# Designing a nanobody against Immunity protein 8

The target is Immunity protein 8 of a polymorphic toxin system from Gammaproteobacteria, possibly just one domain of it. Its binding site spans several strands, neighbouring loops and the edge of a helix, mixing acidic side chains with hydrophobic patches.

Target sequence: MYARVKNIMSPDLDYGSFPDDPENCCVLIEVEIGPSESKGAEVFSFEVVTPAVVKSLPAPSWLRGYLLLPEFSWAGIEEAVNNLVAQCTGSDWGEVSNKLSRTLGWEFEGYEPHAT

Starting nanobody (VHH, 117 residues): QVQLQESGGGLVQAGGSLRLSCKASGISVSIALMTWYRQAPGKERELVALIAALGYIRTVDSVKGRFTISRDNVQNTVYLEMNNLKPEDTAVYYCNAYLTLKARRYWGQGTQVTVSS

A model of the two together, with the target as the first chain:
């Protein structure tokens, strides 16, 4: 099974626009990803950070759910997400979505598929 | 259960100040992207200011220099300090928490801010 990116957006920044300082920013990104052969999708998320923001972090820090870019770009975000999705294959959506969630935030994080 | 409770709104004269509070329970403000939005009657909800879990702060140009967002991890509360208020700042102000690792969003019920001329 292959997945496909169905939408990329930010609630904090219009698609195609730029933050005030593309070299010093932290931007929330939501992506809708689902099976290539269906119209369904689930929501995944991460924050784009630049080196200037990472340098100012309290240290040491563990980081998950971040995409480090030298500067903000929608093209760089799209390329990174498409590359990740292309590497996350499996026998069913459960396997694919679990692989994606190792890198991305996921709306169903921690859900038991068979919980009553 | 996650809950966000806004307070500190009210009626104030133009040029005045208010401090809004957003107290969280069921989540820690230290691991969330915390955002203040506002919505005036007949207008779309708009971002005012945010503070990321990493400490990055963004304030929109229309309130830059007048509004300051801050976070108190001990009290589990986010603040919006509003100075030099103008009638156009009149809106319902909403607190929002976003947990990036869960792609999950939570809203408060809002607090009314009314700025009279």
């Amino acid at each position: 099974m292959y997945a496909r990116v169905k939408n990329i957006m930010s609630p904090d920044l219009d698609y195609g626009s730029f933050p005030d300082d593309p070299e010093n920013c932290c931007v929330l990104i939501e992506v809708e990803i689902g099976p290539s052969e269906s119209k369904g999708a689930e929501v995944f998320s991460f924050e784009v950070v630049t080196p200037a923001v990472v340098k100012s972090l309290p240290a040491p820090s563990w980081l998950r759910g971040y995409l480090l870019l030298p500067e903000f770009s929608w093209a760089g975000i799209e390329e990174a997400v498409n590359n990740l999705v292309a590497q996350c294959t499996g026998s069913d959506w459960g396997e694919v979505s679990n692989k994606l969630s190792r890198t991305l935030g996921w709306e169903f994080e921690g859900y038991e598929p068979h919980a009553t | 259960q996650v809950q966000l409770q806004e307070s500190g709104g009210g009626l104030v004269q133009a040029g005045g100040s208010l401090r809004l509070s957003c107290k969280a329970s069921g989540i820690s403000v230290s691991i969330a992207l915390m955002t203040w939005y506002r919505q005036a009657p007949g207008k779309e909800r708009e971002l005012v200011a945010l503070i990321a879990a990493l400490g990055y702060i963004r304030t929109v140009d229309s309130v830059k220099g007048r509004f300051t967002i801050s976070r108190d991890n001990v009290q589990n509360t986010v603040y919006l300090e509003m100075n030099n208020l103008k009638p156009e700042d009149t809106a319902v102000y909403y607190c929002n928490a976003y947990l990036t690792l869960k792609a999950r969003r939570y809203w408060g019920q809002g607090t009314q801010v009314t700025v009279s001329s």

Numbering is sequential along each chain, rather than following an antibody scheme. All structures and binding effects here come from computation, not experiment. Each variant alters the binder and is compared with the current lead, initially the starting design.

## 1. A52R + L101S

Q: Binder Ala52 (CDR2) grazes target Cys26 and Glu47. Binder Leu101 (CDR3) rests against target Arg64 and hydrogen-bonds with Trp106, backbone to backbone. What does A52R + L101S do?

A: Predicted affinity falls sharply, and no reliable binding arrangement emerges. Arginine may crowd its position, or serine may provide too little nonpolar surface.

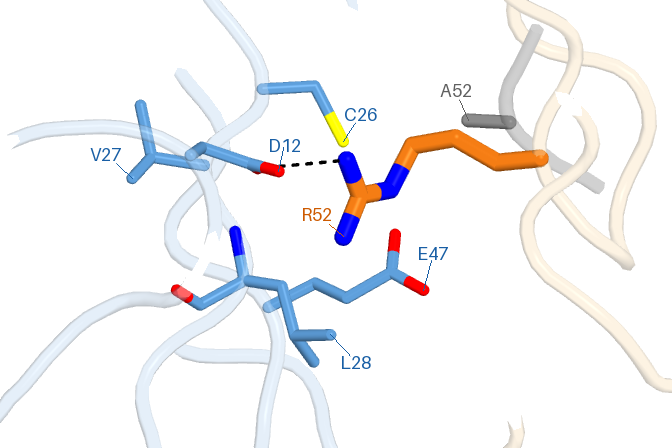
A52R near target Cys26 and Glu47, with the old side chain gray, the new one orange and target residues blue. Throughout, dashed lines are the polar contacts of just the one model drawn; a bond that most other predictions lack is treated as absent in the text.

## 2. L101T + R104Q

Q: In CDR3, binder Leu101 touches target Arg64, and binder Arg104 hydrogen-bonds to target Glu107's backbone. How does L101T + R104Q fare?

A: Predicted affinity decreases. The hydrogen bonds to target Trp106 and Glu107 survive, but the shorter threonine misses Arg64. That lost packing may matter, as may removing a positive charge near acidic residues.

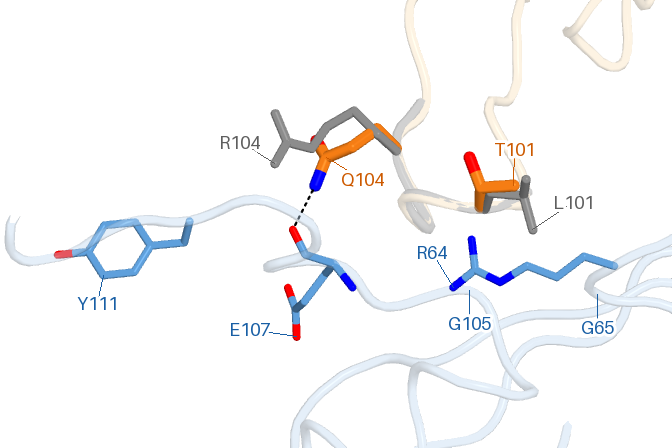
L101T + R104Q with target Arg64, Glu107 and Tyr111.

## 3. A32H + L33K

Q: In CDR1, binder Ala32 has no lasting partner, while Leu33 lies against target Leu28. What follows from A32H + L33K?

A: Predicted affinity rises, and this variant becomes the current lead. Lys33 keeps the target Leu28 contact and adds a salt bridge to Asp12. Lysine's hydrocarbon stem and charged tip probably suit this mixed surface. His32 stays unengaged, though its contribution is not tested separately.

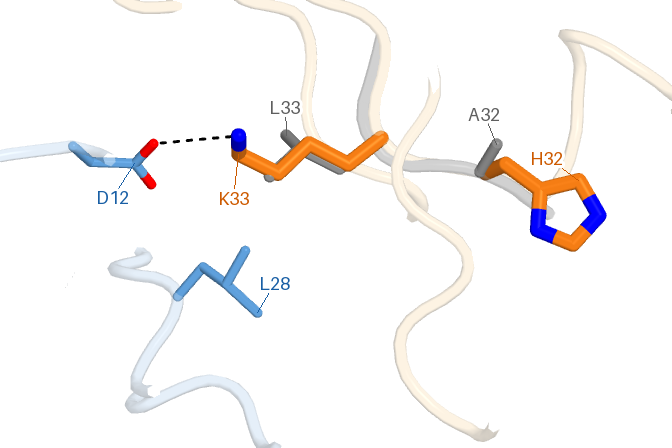
A32H + L33K with target Asp12 and Leu28.

## 4. K33M + Y98D

Q: Binder Lys33 pairs with target Asp12. Binder Tyr98 (CDR3) covers target Leu28, Glu30 and Ser45, hydrogen-bonding to Glu30. What happens with K33M + Y98D?

A: Predicted affinity falls steeply, leaving the binder's placement uncertain. Methionine cannot form a salt bridge, and aspartate would replace a broad ring with a negative charge near target Glu30. Either could be responsible.

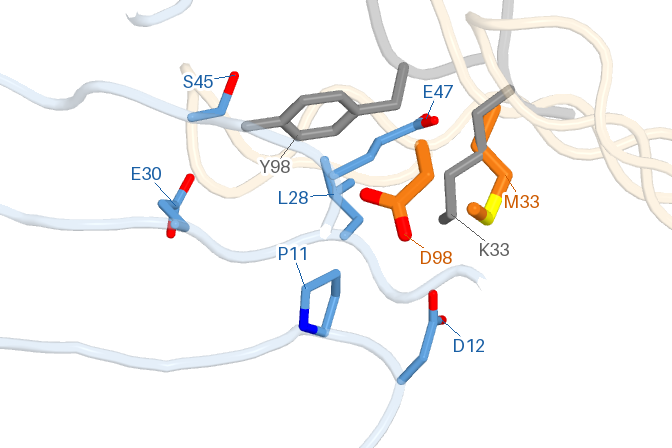
K33M + Y98D with target Asp12, Leu28 and Glu30.

## 5. K33I + R58N

Q: Binder Lys33 and Arg58 (CDR2) both engage target Asp12, through its side chain and backbone respectively. What is the effect of K33I + R58N?

A: There is a large decrease in predicted affinity. Ile33 touches target Leu28 and Glu47, Asn58 disengages, and binder Ala103 leaves target Val43. Binder Tyr37 gains a hydrogen bond to target Asp12, apparently a poor substitute for the two lost interactions there.

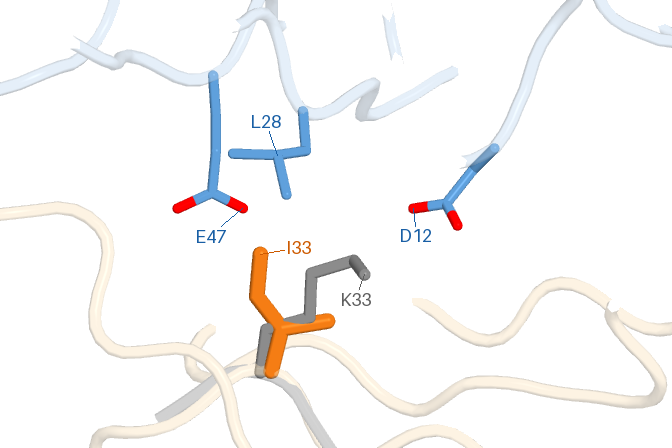
K33I with target Asp12, Leu28 and Glu47.

## 6. T100H + R105H

Q: In CDR3, binder Thr100 nestles against target Ser45 and Phe46, hydrogen-bonding to Ser45 through the backbone and also to Glu47. Binder Arg105 forms a salt bridge with target Glu30. What does T100H + R105H bring?

A: Predicted affinity drops far below the current lead's, and the modelled complex is unreliable. Histidine may be too bulky at 100 and, being mostly neutral, unable to replace arginine at 105.

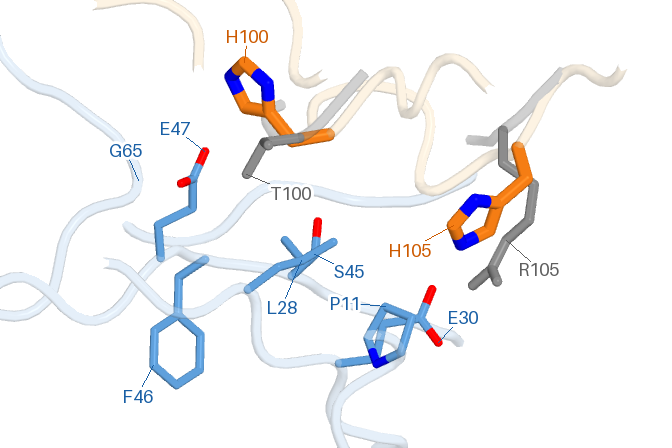
T100H + R105H, laid onto the earlier pose, with target Glu30, Ser45 and Glu47.

## 7. L54N + Y56D

Q: In CDR2, binder Leu54 contacts target Leu57 and Tyr66, while binder Tyr56 covers target Cys25, Cys26 and Val53. How does binding respond to L54N + Y56D?

A: Predicted affinity decreases greatly, with no dependable pose. Small polar side chains probably cover this hydrophobic patch poorly, and burying them means shedding water at a cost.

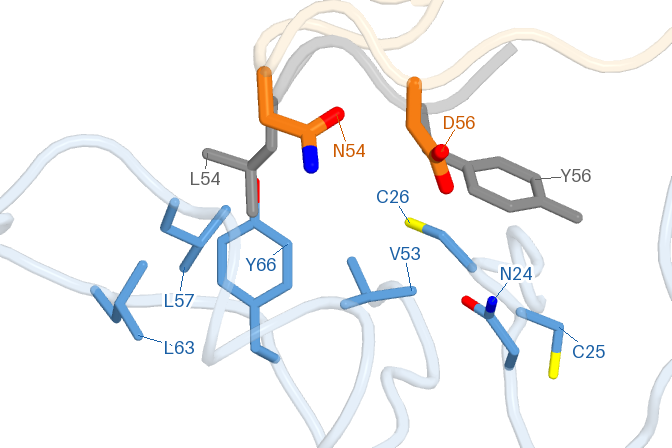
L54N + Y56D, laid onto the earlier pose, with target Cys26, Val53, Leu57 and Tyr66.

## 8. A53V + L101W

Q: Binder Ala53 (CDR2) brushes target Glu47 and Tyr66, and binder Leu101 leans on target Arg64. What comes of A53V + L101W?

A: Predicted affinity falls heavily, and the binder finds no convincing position. Both changes add bulk, so crowding is plausible, but there are no trustworthy contacts to confirm it.

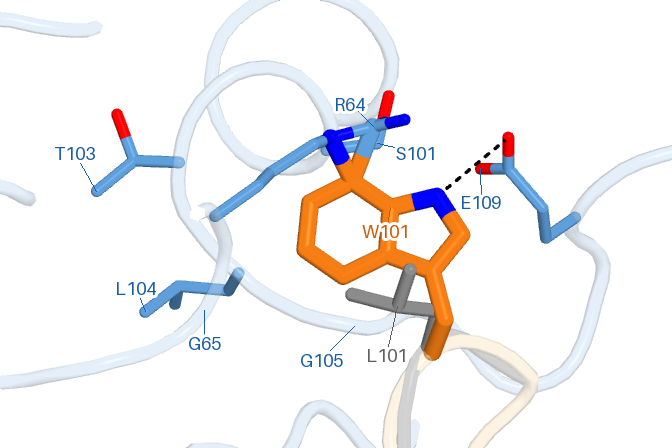
L101W with target Arg64, Gly65 and Gly105.

## 9. K102H + A103N

Q: In CDR3, binder Lys102 lies along target Glu109, and binder Ala103 tucks against target Val43, Trp106 and Glu107. How does K102H + A103N compare?

A: A steep fall in predicted affinity accompanies an uncertain pose. Asparagine may be too large and polar for alanine's niche, while histidine gives up most of the positive charge beside target Glu109.

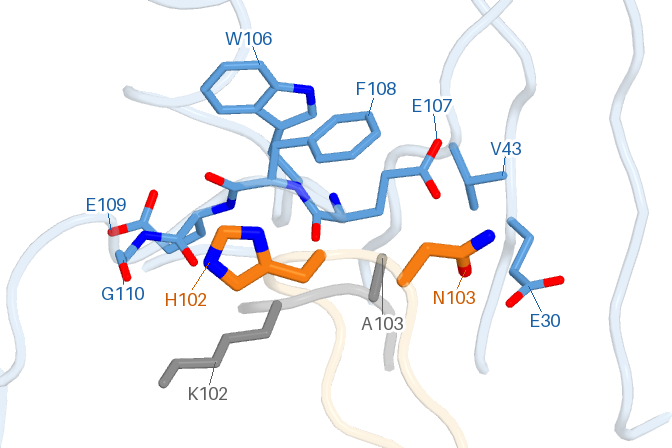
K102H + A103N, laid onto the earlier pose, with target Val43, Trp106 and Glu109.

## 10. A52F + L101I

Q: Binder Ala52 sits lightly against target Cys26 and Glu47, and binder Leu101 meets target Arg64 and Trp106. What does A52F + L101I yield?

A: Predicted affinity decreases sharply, and no credible complex results. Phenylalanine may not fit, or isoleucine's branching near the backbone may disturb the pairing with target Trp106, although threonine preserved it.

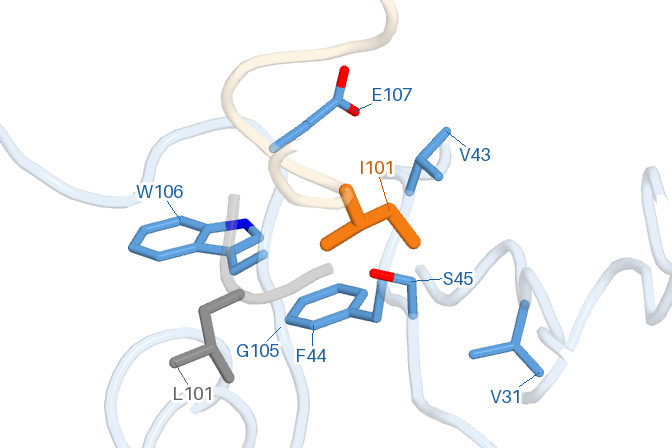
L101I, laid onto the earlier pose, with target Phe44, Gly105 and Trp106.

## 11. Y56W + R104K

Q: Binder Tyr56 rests on target Cys25, Cys26 and Val53, and binder Arg104 bonds to target Glu107's backbone. Where does Y56W + R104K lead?

A: Predicted affinity falls a long way, without a well-defined pose. Both changes preserve chemical class, so shape may matter: tryptophan is larger, and lysine lacks arginine's flat array of hydrogen-bond donors.

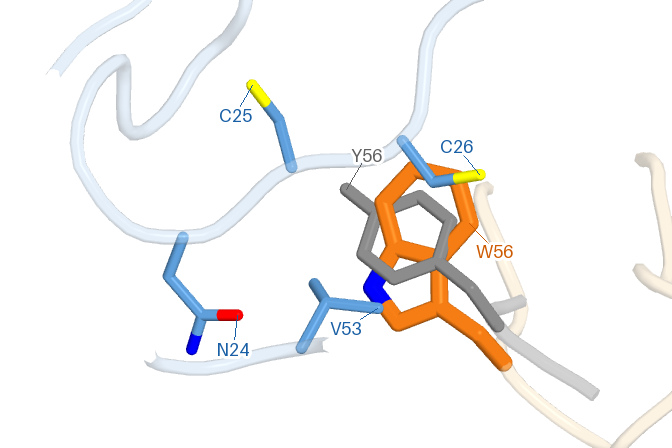
Y56W, laid onto the earlier pose, with target Cys25, Cys26 and Val53.

## 12. L54N + Y56T

Q: Binder Leu54 and Tyr56 cover the target patch around Cys26, Val53, Leu57 and Tyr66. What happens with L54N + Y56T?

A: Predicted affinity decreases severely, and the binder's position is doubtful. Unlike variant 7, this adds no charge, suggesting that lost hydrophobic coverage is enough to hurt. Both variants share Asn54, so the two positions cannot be separated.

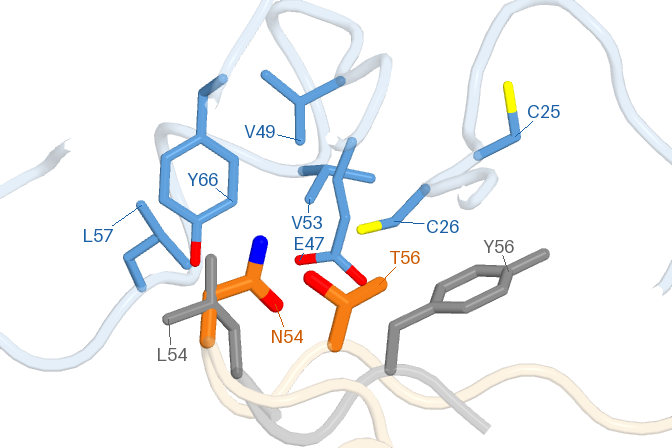
L54N + Y56T with target Cys26, Val53, Leu57 and Tyr66.

## 13. I31R + K33R

Q: Binder Ile31 (CDR1) makes no persistent contact, while Lys33 engages target Asp12 and Leu28. What does I31R + K33R do?

A: Predicted affinity increases, making this the current lead. Arg33 forms salt bridges with both target Asp12 and Glu47, bonds to Cys26's backbone and retains Leu28. Its broad charged group probably explains the gain, although the unengaged Arg31 could contribute. Binder framework residue Leu47 loses contact with target Asp12.

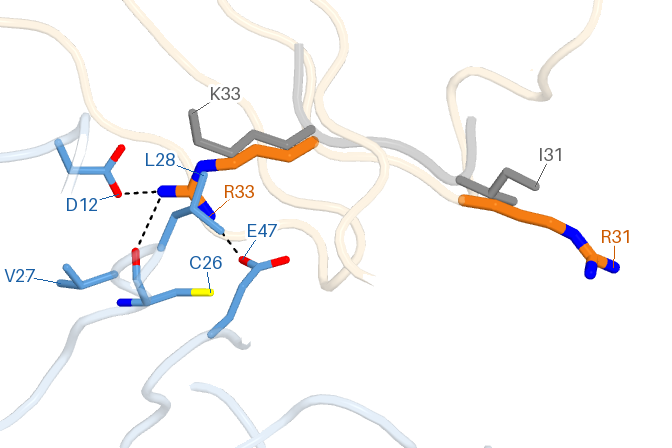
I31R + K33R with target Asp12, Cys26, Leu28 and Glu47.

## 14. L50Y + L54I

Q: In CDR2, binder Leu50 only skims target Asp12, and Leu54 contacts target Leu57 and Tyr66. How does L50Y + L54I fare?

A: Predicted affinity rises, and both changes enter the current lead. Tyr50 presses against target Asp12 and hydrogen-bonds to Cys26's backbone, a bond that binder Arg33 gives up. Ile54 adds target Cys26 to its contacts. Binder Leu47 returns to target Asp12, and binder Tyr56 bonds to target Asn24's backbone. The pair seems to fill the interface more completely.

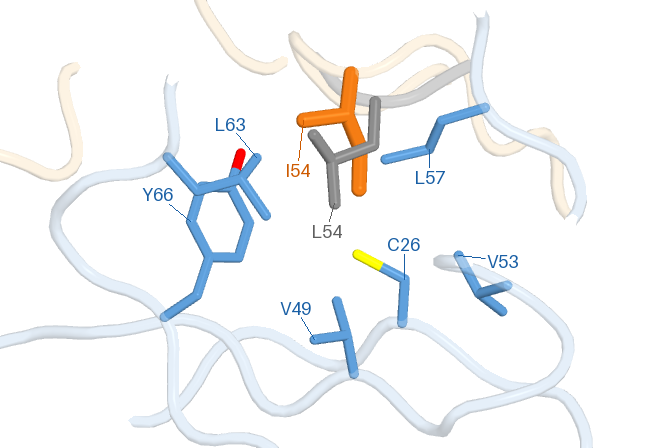
L54I with target Cys26, Leu57 and Tyr66.

## 15. T100D + L101Y

Q: Binder Thr100 holds target Ser45, Phe46 and Glu47, while binder Leu101 meets target Arg64 and Trp106. What follows from T100D + L101Y?

A: Predicted affinity falls sharply. Asp100 keeps no stable contact, perhaps repelled by target Glu47. Tyr101 retains the backbone bond to target Trp106 but trades Arg64 for Leu104 and Gly105, which may also cost something.

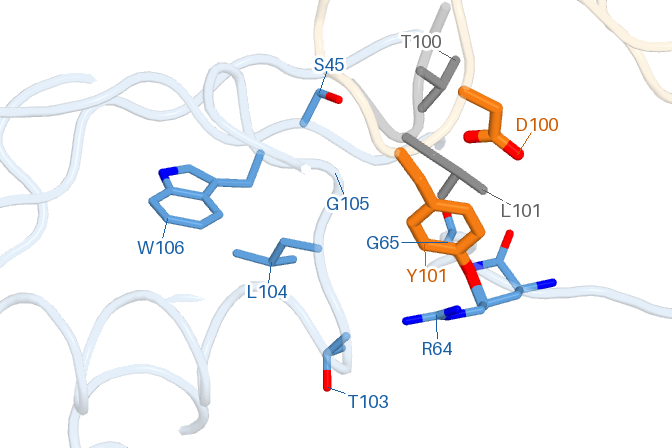
T100D + L101Y with target Ser45, Arg64, Leu104 and Trp106.

## 16. Y50K + R104E

Q: Binder Tyr50 engages target Asp12 and Cys26. Binder Arg104 bonds to target Glu107's backbone and now also packs against and hydrogen-bonds to Tyr111. What is the effect of Y50K + R104E?

A: Predicted affinity decreases greatly. Lys50 forms a salt bridge with target Asp12 and keeps the Cys26 bond, and binder Lys102 gains a backbone bond to target Glu107. However, Glu104 hardly reaches the target, and binder Leu47 leaves target Asp12. Lost packing and acid-to-acid repulsion probably outweigh the new bonds.

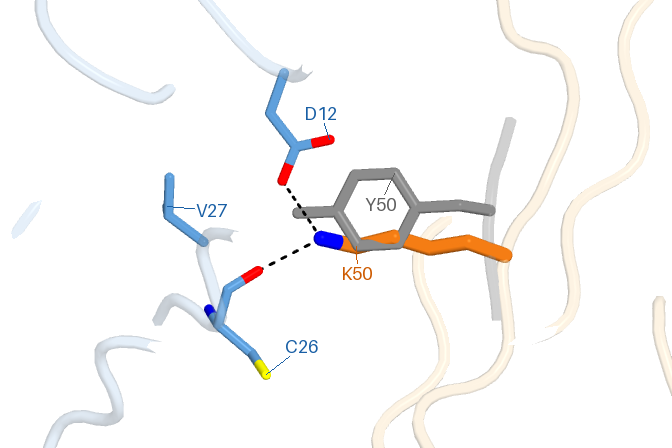
Y50K with target Asp12, Cys26 and Val27.

## 17. A52H + A53N

Q: Binder Ala52 grazes target Cys26 and Glu47, and binder Ala53 grazes target Tyr66. What does A52H + A53N bring?

A: Predicted affinity falls. His52 contacts target Cys26, Glu47 and Tyr66 and hydrogen-bonds to Glu47, while Asn53 remains marginal. Binder Tyr56 loses its bond to target Asn24, hinting at a shifted loop, but the contacts do not fully explain the result.

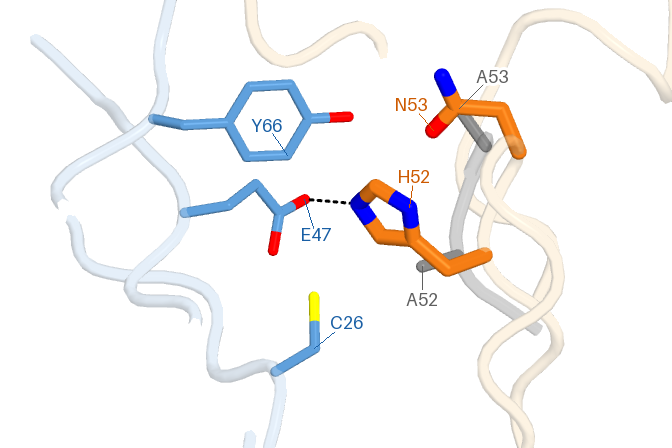
A52H + A53N with target Cys26, Glu47 and Tyr66.

## 18. Y50G + R104K

Q: Binder Tyr50 sits on target Asp12 and bonds to Cys26, while binder Arg104 holds target Glu107 and Tyr111. How does Y50G + R104K compare?

A: The decrease in predicted affinity is large. Gly50 loses touch with the target, Lys104 only brushes target Glu107, and binder Leu47 leaves target Asp12. Glycine probably leaves a gap, and positive charge alone does not preserve arginine's contacts.

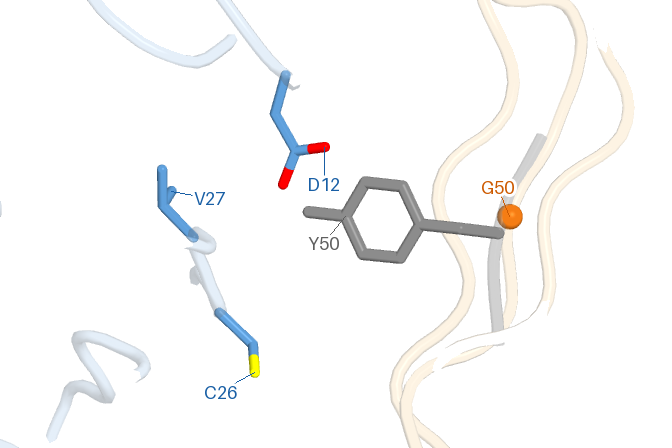
Y50G with target Asp12, Cys26 and Val27.

## 19. R33S + T100V

Q: Binder Arg33 bridges target Asp12 and Glu47 and touches Leu28. Binder Thr100 hydrogen-bonds to target Ser45 and Glu47. What happens with R33S + T100V?

A: Predicted affinity decreases. Ser33 has no lasting partner. Val100, shaped like threonine, keeps the target Ser45 bond and packs against Ser45, Phe46 and Glu47, but cannot hydrogen-bond to Glu47. Binder Ile54 gains target Val53. The missing polar interactions are the likely cost.

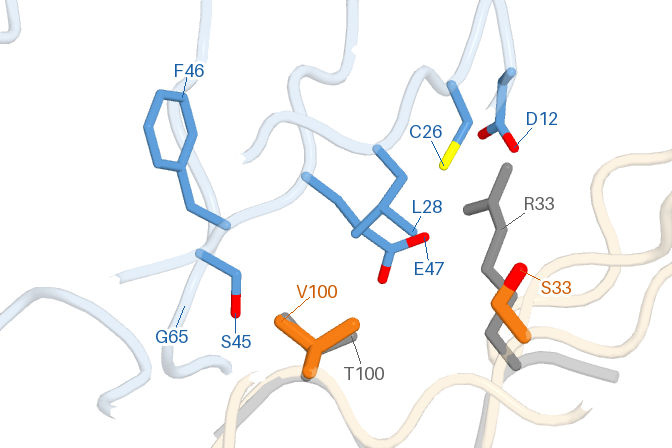
R33S + T100V with target Asp12, Ser45, Phe46 and Glu47.

## What this target wants

The best design is variant 14, carrying I31R + A32H + L33R + L50Y + L54I. Its predicted affinity is far above the starting design's, and its interface is modelled with confidence.

Final sequence: QVQLQESGGGLVQAGGSLRLSCKASGISVSRHRMTWYRQAPGKERELVAYIAAIGYIRTVDSVKGRFTISRDNVQNTVYLEMNNLKPEDTAVYYCNAYLTLKARRYWGQGTQVTVSS

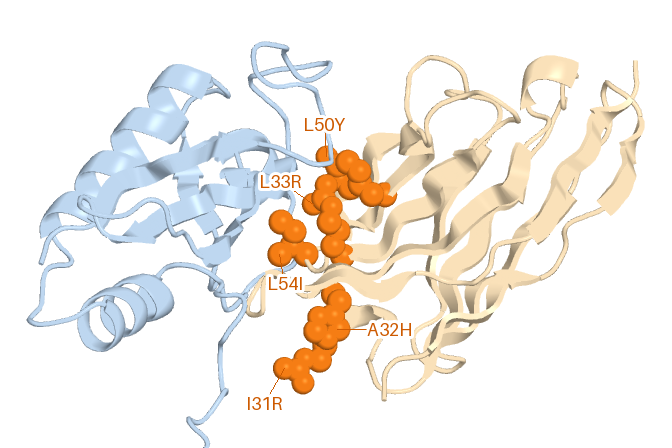
The final complex, with the target pale blue, the binder pale orange and side chains that differ from the start as orange spheres.

Because changes came in pairs, individual preferences remain inferences. The predictions favor a long, positive side chain at binder position 33, ideally arginine spanning target Asp12 and Glu47. Nearby, binder Tyr50 supplies packing and a hydrogen bond, while Arg58 holds target Asp12's backbone. Binder Ile54 and Tyr56 give the target patch around Cys26, Val53, Leu57 and Tyr66 hydrophobic cover.

In CDR3, the predictions favor keeping the original residues. Binder Tyr98 and Arg105 meet target Glu30, compact Thr100 fits along the target's Ser45 strand, and Leu101 reaches target Arg64. Binder Lys102 lies beside target Glu109, small Ala103 fits against target Trp106, and Arg104 holds target Glu107 and Tyr111.

They disfavor acidic side chains facing this acidic site, small polar residues at binder positions 54 and 56, and added bulk at 52, 53 and 103. Even a new salt bridge or hydrogen bond can accompany lower predicted affinity when existing contacts are lost.